# Mutating a nanobody against Modifier of suppressor tRNAs

The target is the protein Modifier of suppressor tRNAs, or possibly one domain of it.

Target sequence: MKHDAILKNSSPYPFNENKALGYVFCDTKNRFNDGEQIVTSFIIEYIRDYNDVTTHIVTKSGTVYKLVYGDMQDNSDV

Starting nanobody (VHH) sequence: ELQLVESGGGLVQAGGSLTVSCAASGFTFSSYVMGWSRQAPGKERELVAMIAGDGSADYADTVEGRFTISRDNAKNTLYLQMNSLKPEDTAMYYCVAFRVPPDGSISMNPLYWGQGTQVTVSG

In silico complex, binder last:
């Protein structure tokens, strides 16, 4: 699935669990630098693989994030 | 260019109430998510409340139910009403502005900071 950015080590945003808190990478919309901690806009769709693992989220604005977990020292490529 | 100036801090007894204000200079106040961040001596800064241009507000668990954030976009002013104050609320309170791209996502690194207003809760 195509994505607009990578969101690393995301979790539900404690202030509003309909949003995600995480570290953005490879932002094709040029909104943020790699490694910035962000809060997404409201999540409208969770995309899961056949093992029921969420792999992507879609926000109300239409932005698609690929969810990645790992060491923050990894230099993830797009 | 946005400039942020806080006021209204002071000394208050535990259980008391206080309102702090932040005056913003700039014609784009309504396009920012505004917030209050606090820093107690020797502690890291803590975001306690955020409010979007449409008035939607979010709070840290440590203050929810006691603090109310509000904004007046016509007056370019941000408010924090603090009730049931505790000694652990003692901190320098900073007005902060977050840049919000058109899609509504928010960088958690504030773009603008005020100079702060001291709130001291005794007792």
């Amino acid at each position: 699935m195509k994505h607009d950015a990578i969101l690393k080590n995301s979790s539900p945003y404690p202030f509003n669990e309909n949003k995600a808190l995480g570290y953005v990478f490879c932002d094709t919309k040029n909104r943020f630098n790699d490694g910035e901690q962000i809060v997404t806009s409201f999540i409208i769709e969770y995309i899961r693989d056949y093992n029921d693992v969420t792999t992507h989220i879609v926000t109300k604005s239409g932005t698609v994030y690929k969810l990645v977990y790992g060491d923050m020292q990894d230099n993830s490529d797009v | 260019e946005l400039q942020l100036v806080e006021s209204g801090g002071g000394l208050v007894q535990a259980g008391g109430s206080l309102t702090v204000s932040c005056a913003a200079s700039g014609f784009t106040f309504s396009s920012y998510v505004m917030g209050w961040s606090r820093q107690a001596p020797g502690k890291e800064r803590e975001l306690v409340a955020m409010i979007a241009g449409d008035g939607s507000a979010d709070y840290a668990d440590t203050v929810e139910g006691r603090f109310t954030i509000s904004r007046d976009n016509a007056k370019n002013t941000l408010y924090l009403q603090m009730n049931s104050l505790k000694p652990e609320d003692t901190a320098m309170y900073y007005c902060v502005a977050f840049r919000v791209p058109p899609d509504g996502s928010i960088s958690m690194n504030p773009l603008y900071w005020g100079q702060g207003t001291q709130v001291t809760v005794s007792g």

The target site includes a strand running from E36 to V39, loop residues R31 and F32, and a patch around F15. The starting binder's third complementarity-determining region (CDR3) pairs with the strand and covers R31 and F32, while CDR2 and the adjoining framework meet F15. Residues are numbered sequentially along each chain, without an antibody scheme.

All structures and binding effects here are computed rather than measured, and each outcome reflects how favorable a predicted interface looks. Each mutant is made from the best design so far, called the reference, and compared with it.

## Y59->W

Computed binding is essentially unchanged by Y59->W, and the starting design remains the reference. This CDR2 tyrosine only grazes target F15, and the larger tryptophan does no more.

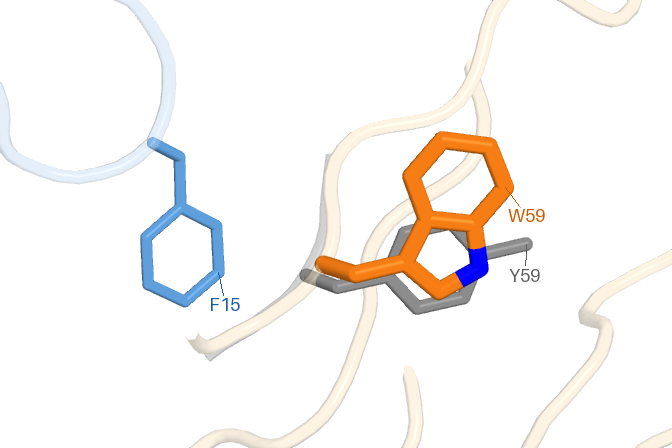
Y59->W beside target F15, with the old side chain gray, the new one orange and target residues blue. Here and below, any dashes link polar atoms that lie close in one sampled model; the text counts only contacts that most of the models share.

## R99->Y

R99->Y comes out about level in the prediction and is not kept. In CDR3, the arginine hydrogen-bonds to the backbone of target R31, whereas tyrosine rests against target F32. Binder S107 also loses its hydrogen bond to target E36, so the new packing may just offset the lost polar contacts.

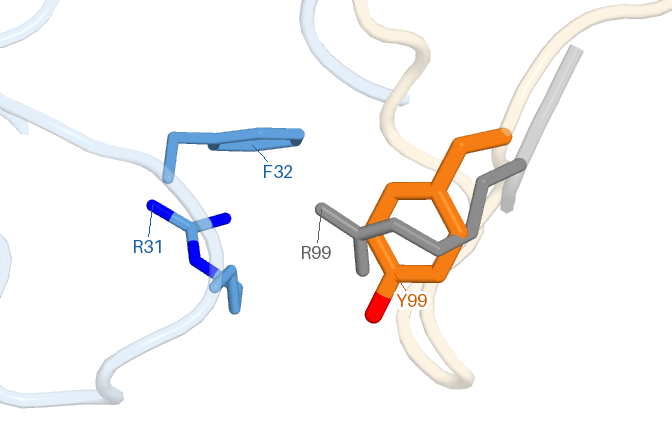
R99->Y with target R31 and F32.

## D58->E

The D58->E mutant is expected to be a stronger binder and becomes the reference. Both acids lie against target F15 from CDR2, but glutamate adds a hydrogen bond to target N16 and a salt bridge to target K19. Its extra methylene probably lets the carboxylate reach both partners at once.

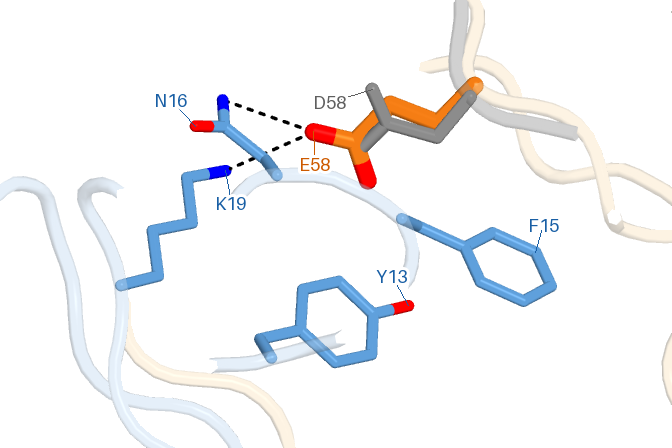
D58->E among target Y13, F15, N16 and K19.

## S105->T

With S105->T, computed binding goes down, so serine stays. Either CDR3 residue hydrogen-bonds to target R31 and contacts F32, but threonine leans on target I38 in place of T40. Target R31 also loses its backbone hydrogen bond with binder R99 and its packing with binder P101, suggesting that the added methyl unsettles this version of the loop.

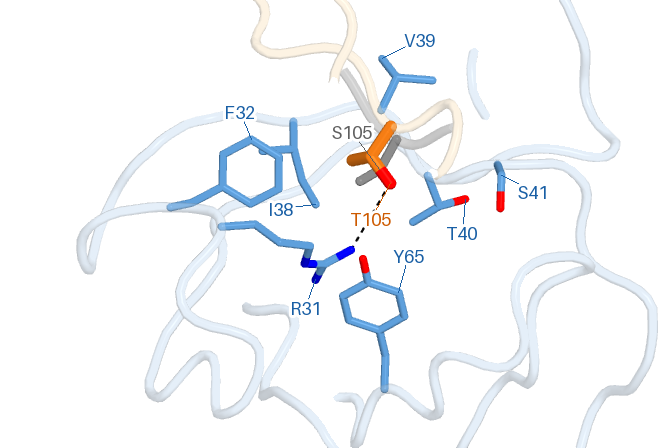
S105->T with target R31, F32, I38, T40 and their neighbors.

## Y59->W alongside E58

Made on the reference carrying E58, Y59->W comes out behind in the prediction and is dropped. Both rings merely brush target F15, so the contacts do not explain the decline.

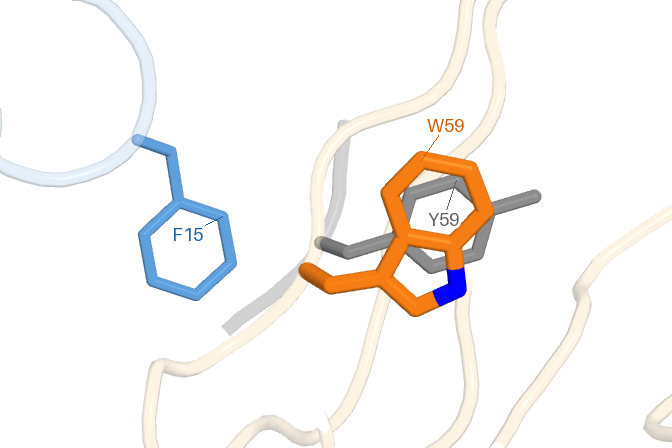
Y59->W next to target F15.

## I106->V

Computed binding goes up with I106->V, which is carried forward. This CDR3 position makes a backbone-to-backbone hydrogen bond with target V39 before and after. Both side chains are beta-branched and suit strand pairing, and the contacts give no reason why the smaller one does better.

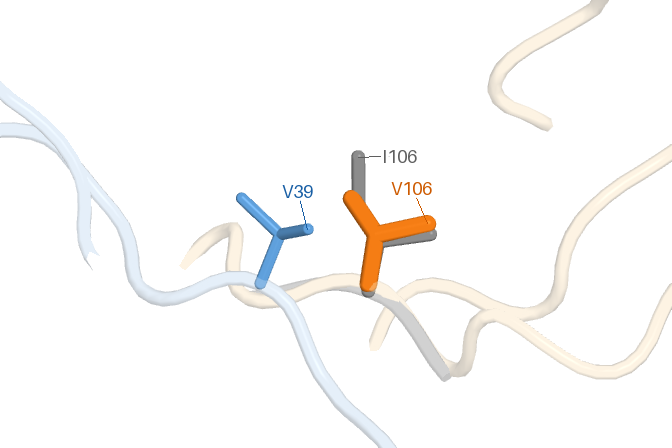
I106->V opposite target V39.

## E58->D, V100->R and V106->I

Combining E58->D, V100->R and V106->I is expected to give a much weaker binder, and the reference stands. Aspartate retains the contact with target F15 and here reaches K19, but lacks the hydrogen bond to N16. Neither residue at CDR3 position 100 engages the target steadily, and position 106 keeps its backbone bond to target V39.

New contacts appear elsewhere, from binder M50 to target Y13 and from binder D103 to target S41. Undoing two favorable mutations plausibly contributes to the fall, but their share cannot be separated from the arginine's.

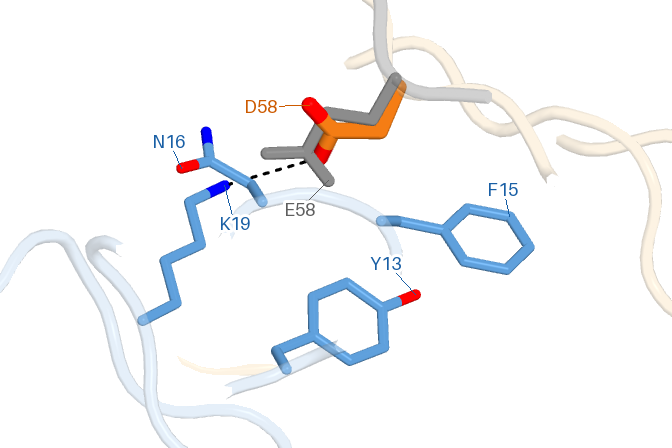
E58->D with target Y13, F15, N16 and K19.

## S107->Y

S107->Y falls far behind in the prediction and is discarded. The CDR3 serine touches target F32 and hydrogen-bonds to E36. Tyrosine lies against both and bonds to the backbone of target R31 instead. Binder R99 loses its own bond to that backbone and its contact with target F32, while binder P101 separates from target R31. The bulky ring appears to displace its neighbors.

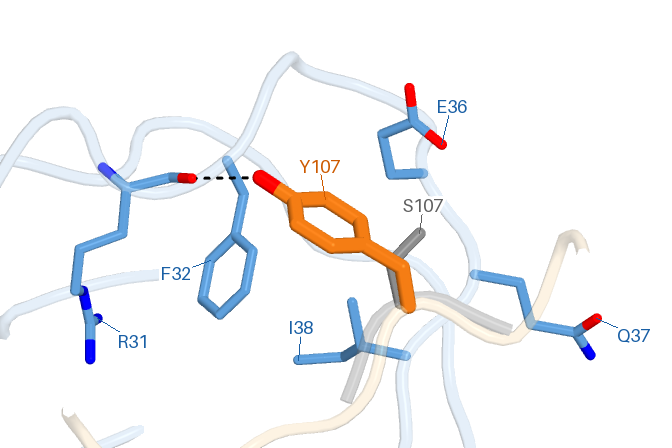
S107->Y amid target R31, F32, E36, Q37 and I38.

## Y59->W alongside E58 and V106

On the reference that also carries V106, Y59->W lowers computed binding, and tyrosine stays. Contact with target F15 remains marginal. Binder D103 stops packing against target R31, though how a CDR2 mutation would cause that is unclear.

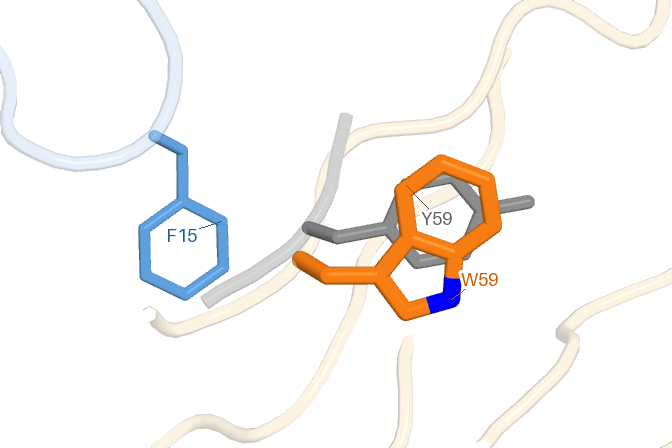
Y59->W near target F15.

## S105->I

The S105->I mutant is expected to bind far more weakly and is set aside. Serine hydrogen-bonds to target R31 and sits against F32 and T40, but the mutant cannot be placed reliably, so its contacts are unknown. Losing the hydroxyl while adding bulk is a plausible cause.

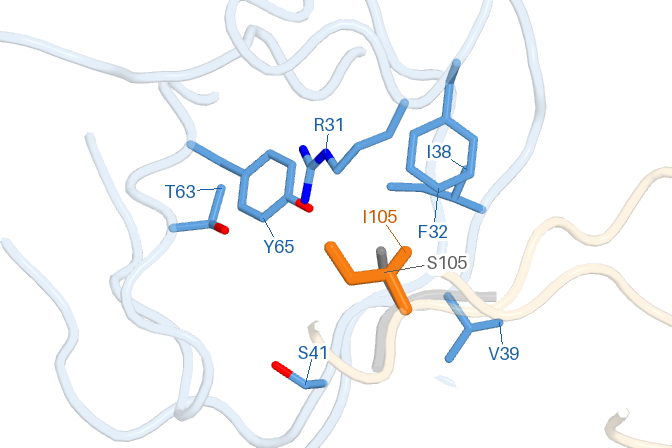
S105->I with target residues including R31, F32 and I38.

## P101->V, S105->T and N109->R

Together, the CDR3 mutations P101->V, S105->T and N109->R come out ahead in the prediction, and all three enter the reference. Valine covers target R31 and F32 as proline does. Threonine keeps the hydrogen bond to target R31 and the contact with F32, again trading T40 for I38. Arginine skims target Q37, where asparagine has no steady partner, and binder D103 loses its packing against target R31.

Since S105->T alone is unfavorable in an earlier reference, context seems to matter. Replacing the rigid proline might help the loop accommodate threonine, but no single mutation can be credited.

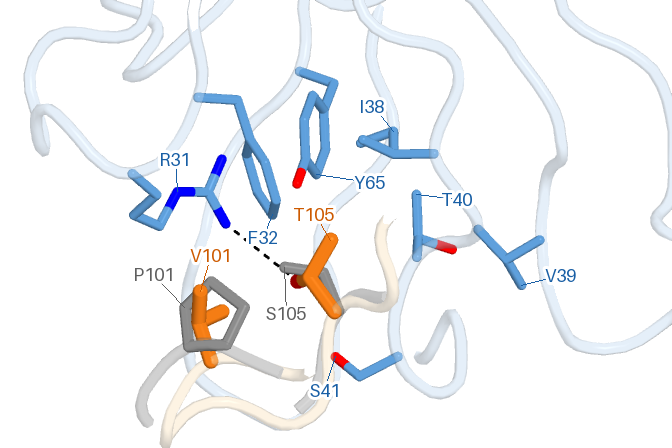
S105->T and P101->V with target R31, F32, I38, T40 and nearby residues.

## Y59->Q, V101->W and T105->I

Computed binding drops sharply with Y59->Q, V101->W and T105->I, and none is kept. In the reference, binder Y59 hardly meets target F15, while binder V101 and T105 both engage target R31 and F32. The mutant has no trustworthy modelled position. Isoleucine at 105 is a suspect, given its earlier result alone, though the other mutations may contribute.

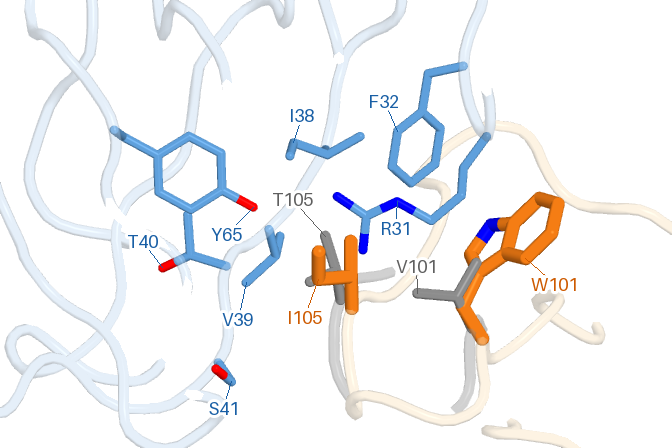
T105->I and V101->W with target R31, F32, I38 and their surroundings.

## R109->K

R109->K makes little difference to the prediction, so arginine remains. Both long, positive side chains only brush target Q37, which fits a peripheral role for this CDR3 position.

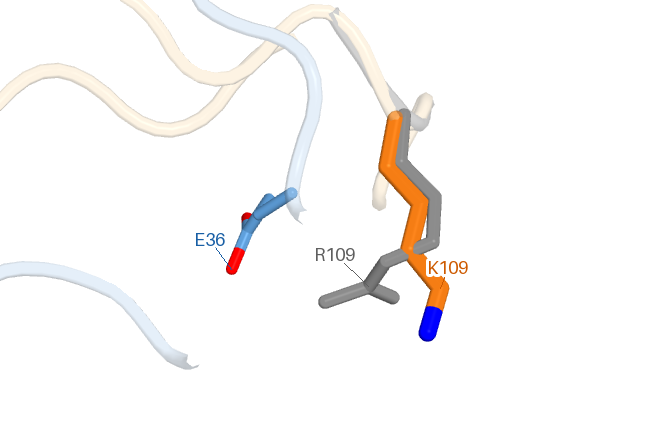
R109->K with target E36.

## G53->S, T105->S and L111->D

The mutant carrying G53->S, T105->S and L111->D is expected to be a weaker binder and is not adopted. Binder positions 53 in CDR2 and 111 in CDR3 have no stable target contact before or after. Serine at 105 still touches target F32 but loses the R31 hydrogen bond and the I38 packing. Binder D103 gains hydrogen bonds to target S41 and T63. The losses at 105 may outweigh those gains, or the other mutations may alter loop shape.

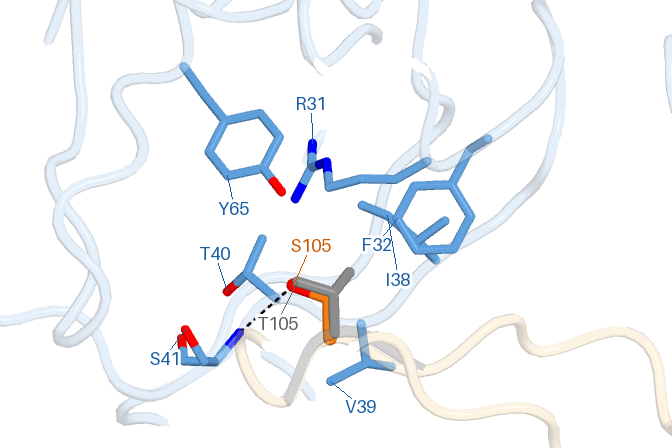
T105->S with target R31, F32, I38 and adjacent residues.

## T105->W

T105->W sends computed binding steeply down, and threonine stays. Threonine fits against target F32 and I38 while hydrogen-bonding to R31, whereas the mutant has no dependable placement. As with isoleucine, a larger side chain without a hydroxyl seems poorly suited to this space.

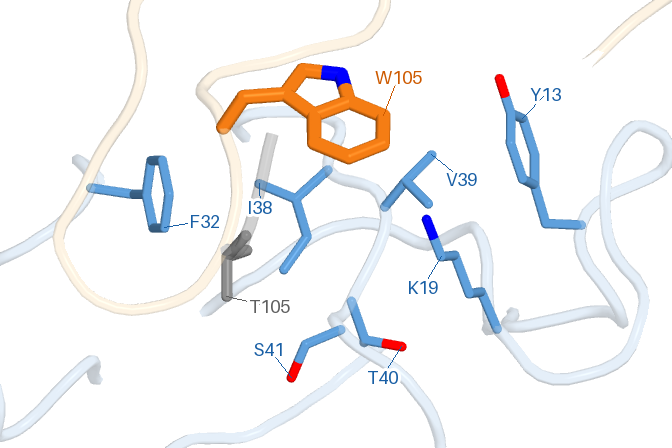
T105->W, with the mutant laid onto the earlier design's pose, near target F32, I38, V39 and T40.

## E58->M

E58->M comes out far behind in the prediction and is not retained. Methionine rests against target Y13 and F15, but cannot reproduce glutamate's hydrogen bond to N16 or salt bridge to K19. Binder L47, M50 and A60 also lose contact with target F15, suggesting that the polar contacts help seat this whole face.

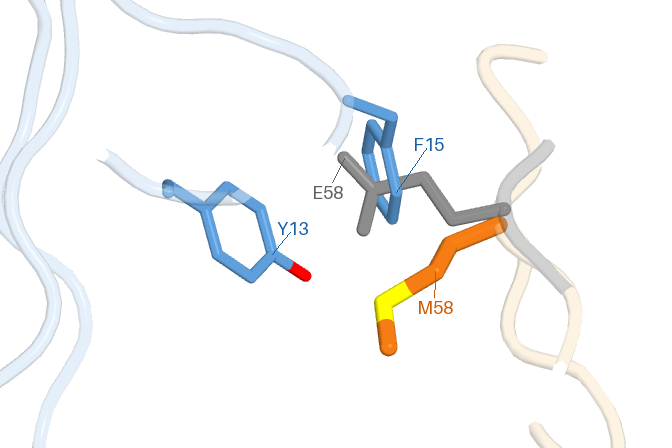
E58->M, with the old binder laid onto the new pose, beside target Y13 and F15.

## The design with D58->E, P101->V, S105->T, I106->V and N109->R

The best design overall carries these five mutations. It is expected to be a much stronger binder than the starting nanobody, and its interface is predicted with confidence.

Final sequence: ELQLVESGGGLVQAGGSLTVSCAASGFTFSSYVMGWSRQAPGKERELVAMIAGDGSAEYADTVEGRFTISRDNAKNTLYLQMNSLKPEDTAMYYCVAFRVVPDGTVSMRPLYWGQGTQVTVSG

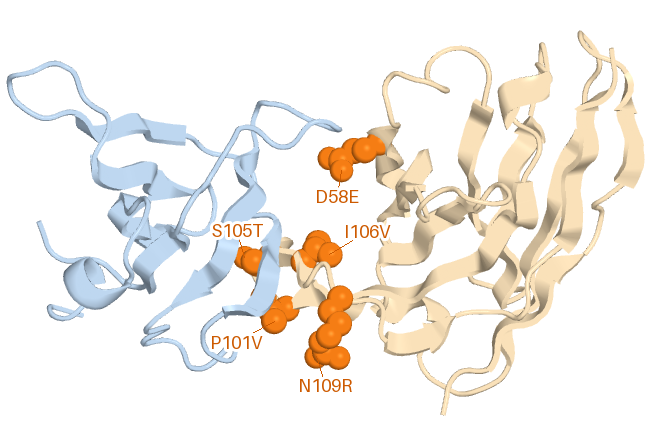
The final complex, with the target pale blue, the binder pale orange and side chains that differ from the start as orange spheres.

## What this target wants from a binder

The predictions favor a CDR3 that pairs with the target strand, through backbone bonds from binder V106 to target V39 and from binder M108 to target Q37. Valine is preferred to isoleucine at 106, and M108 adds packing against target Y13 and the strand. Binder R99, V101, D103 and T105 surround target R31 and F32, with salt bridges from R99 to target E36 and from D103 to target R31.

At the other patch, the predictions favor glutamate at binder position 58, long enough to engage both target N16 and K19, while binder L47, M50 and A60 gather around target F15.

Small hydroxyl side chains fare best at binder positions 105 and 107, with serine or threonine at 105 apparently depending on context. The predictions argue against bulky hydrophobic residues at 105, tyrosine at 107 and methionine at 58, and tryptophan at 59 is neutral at best.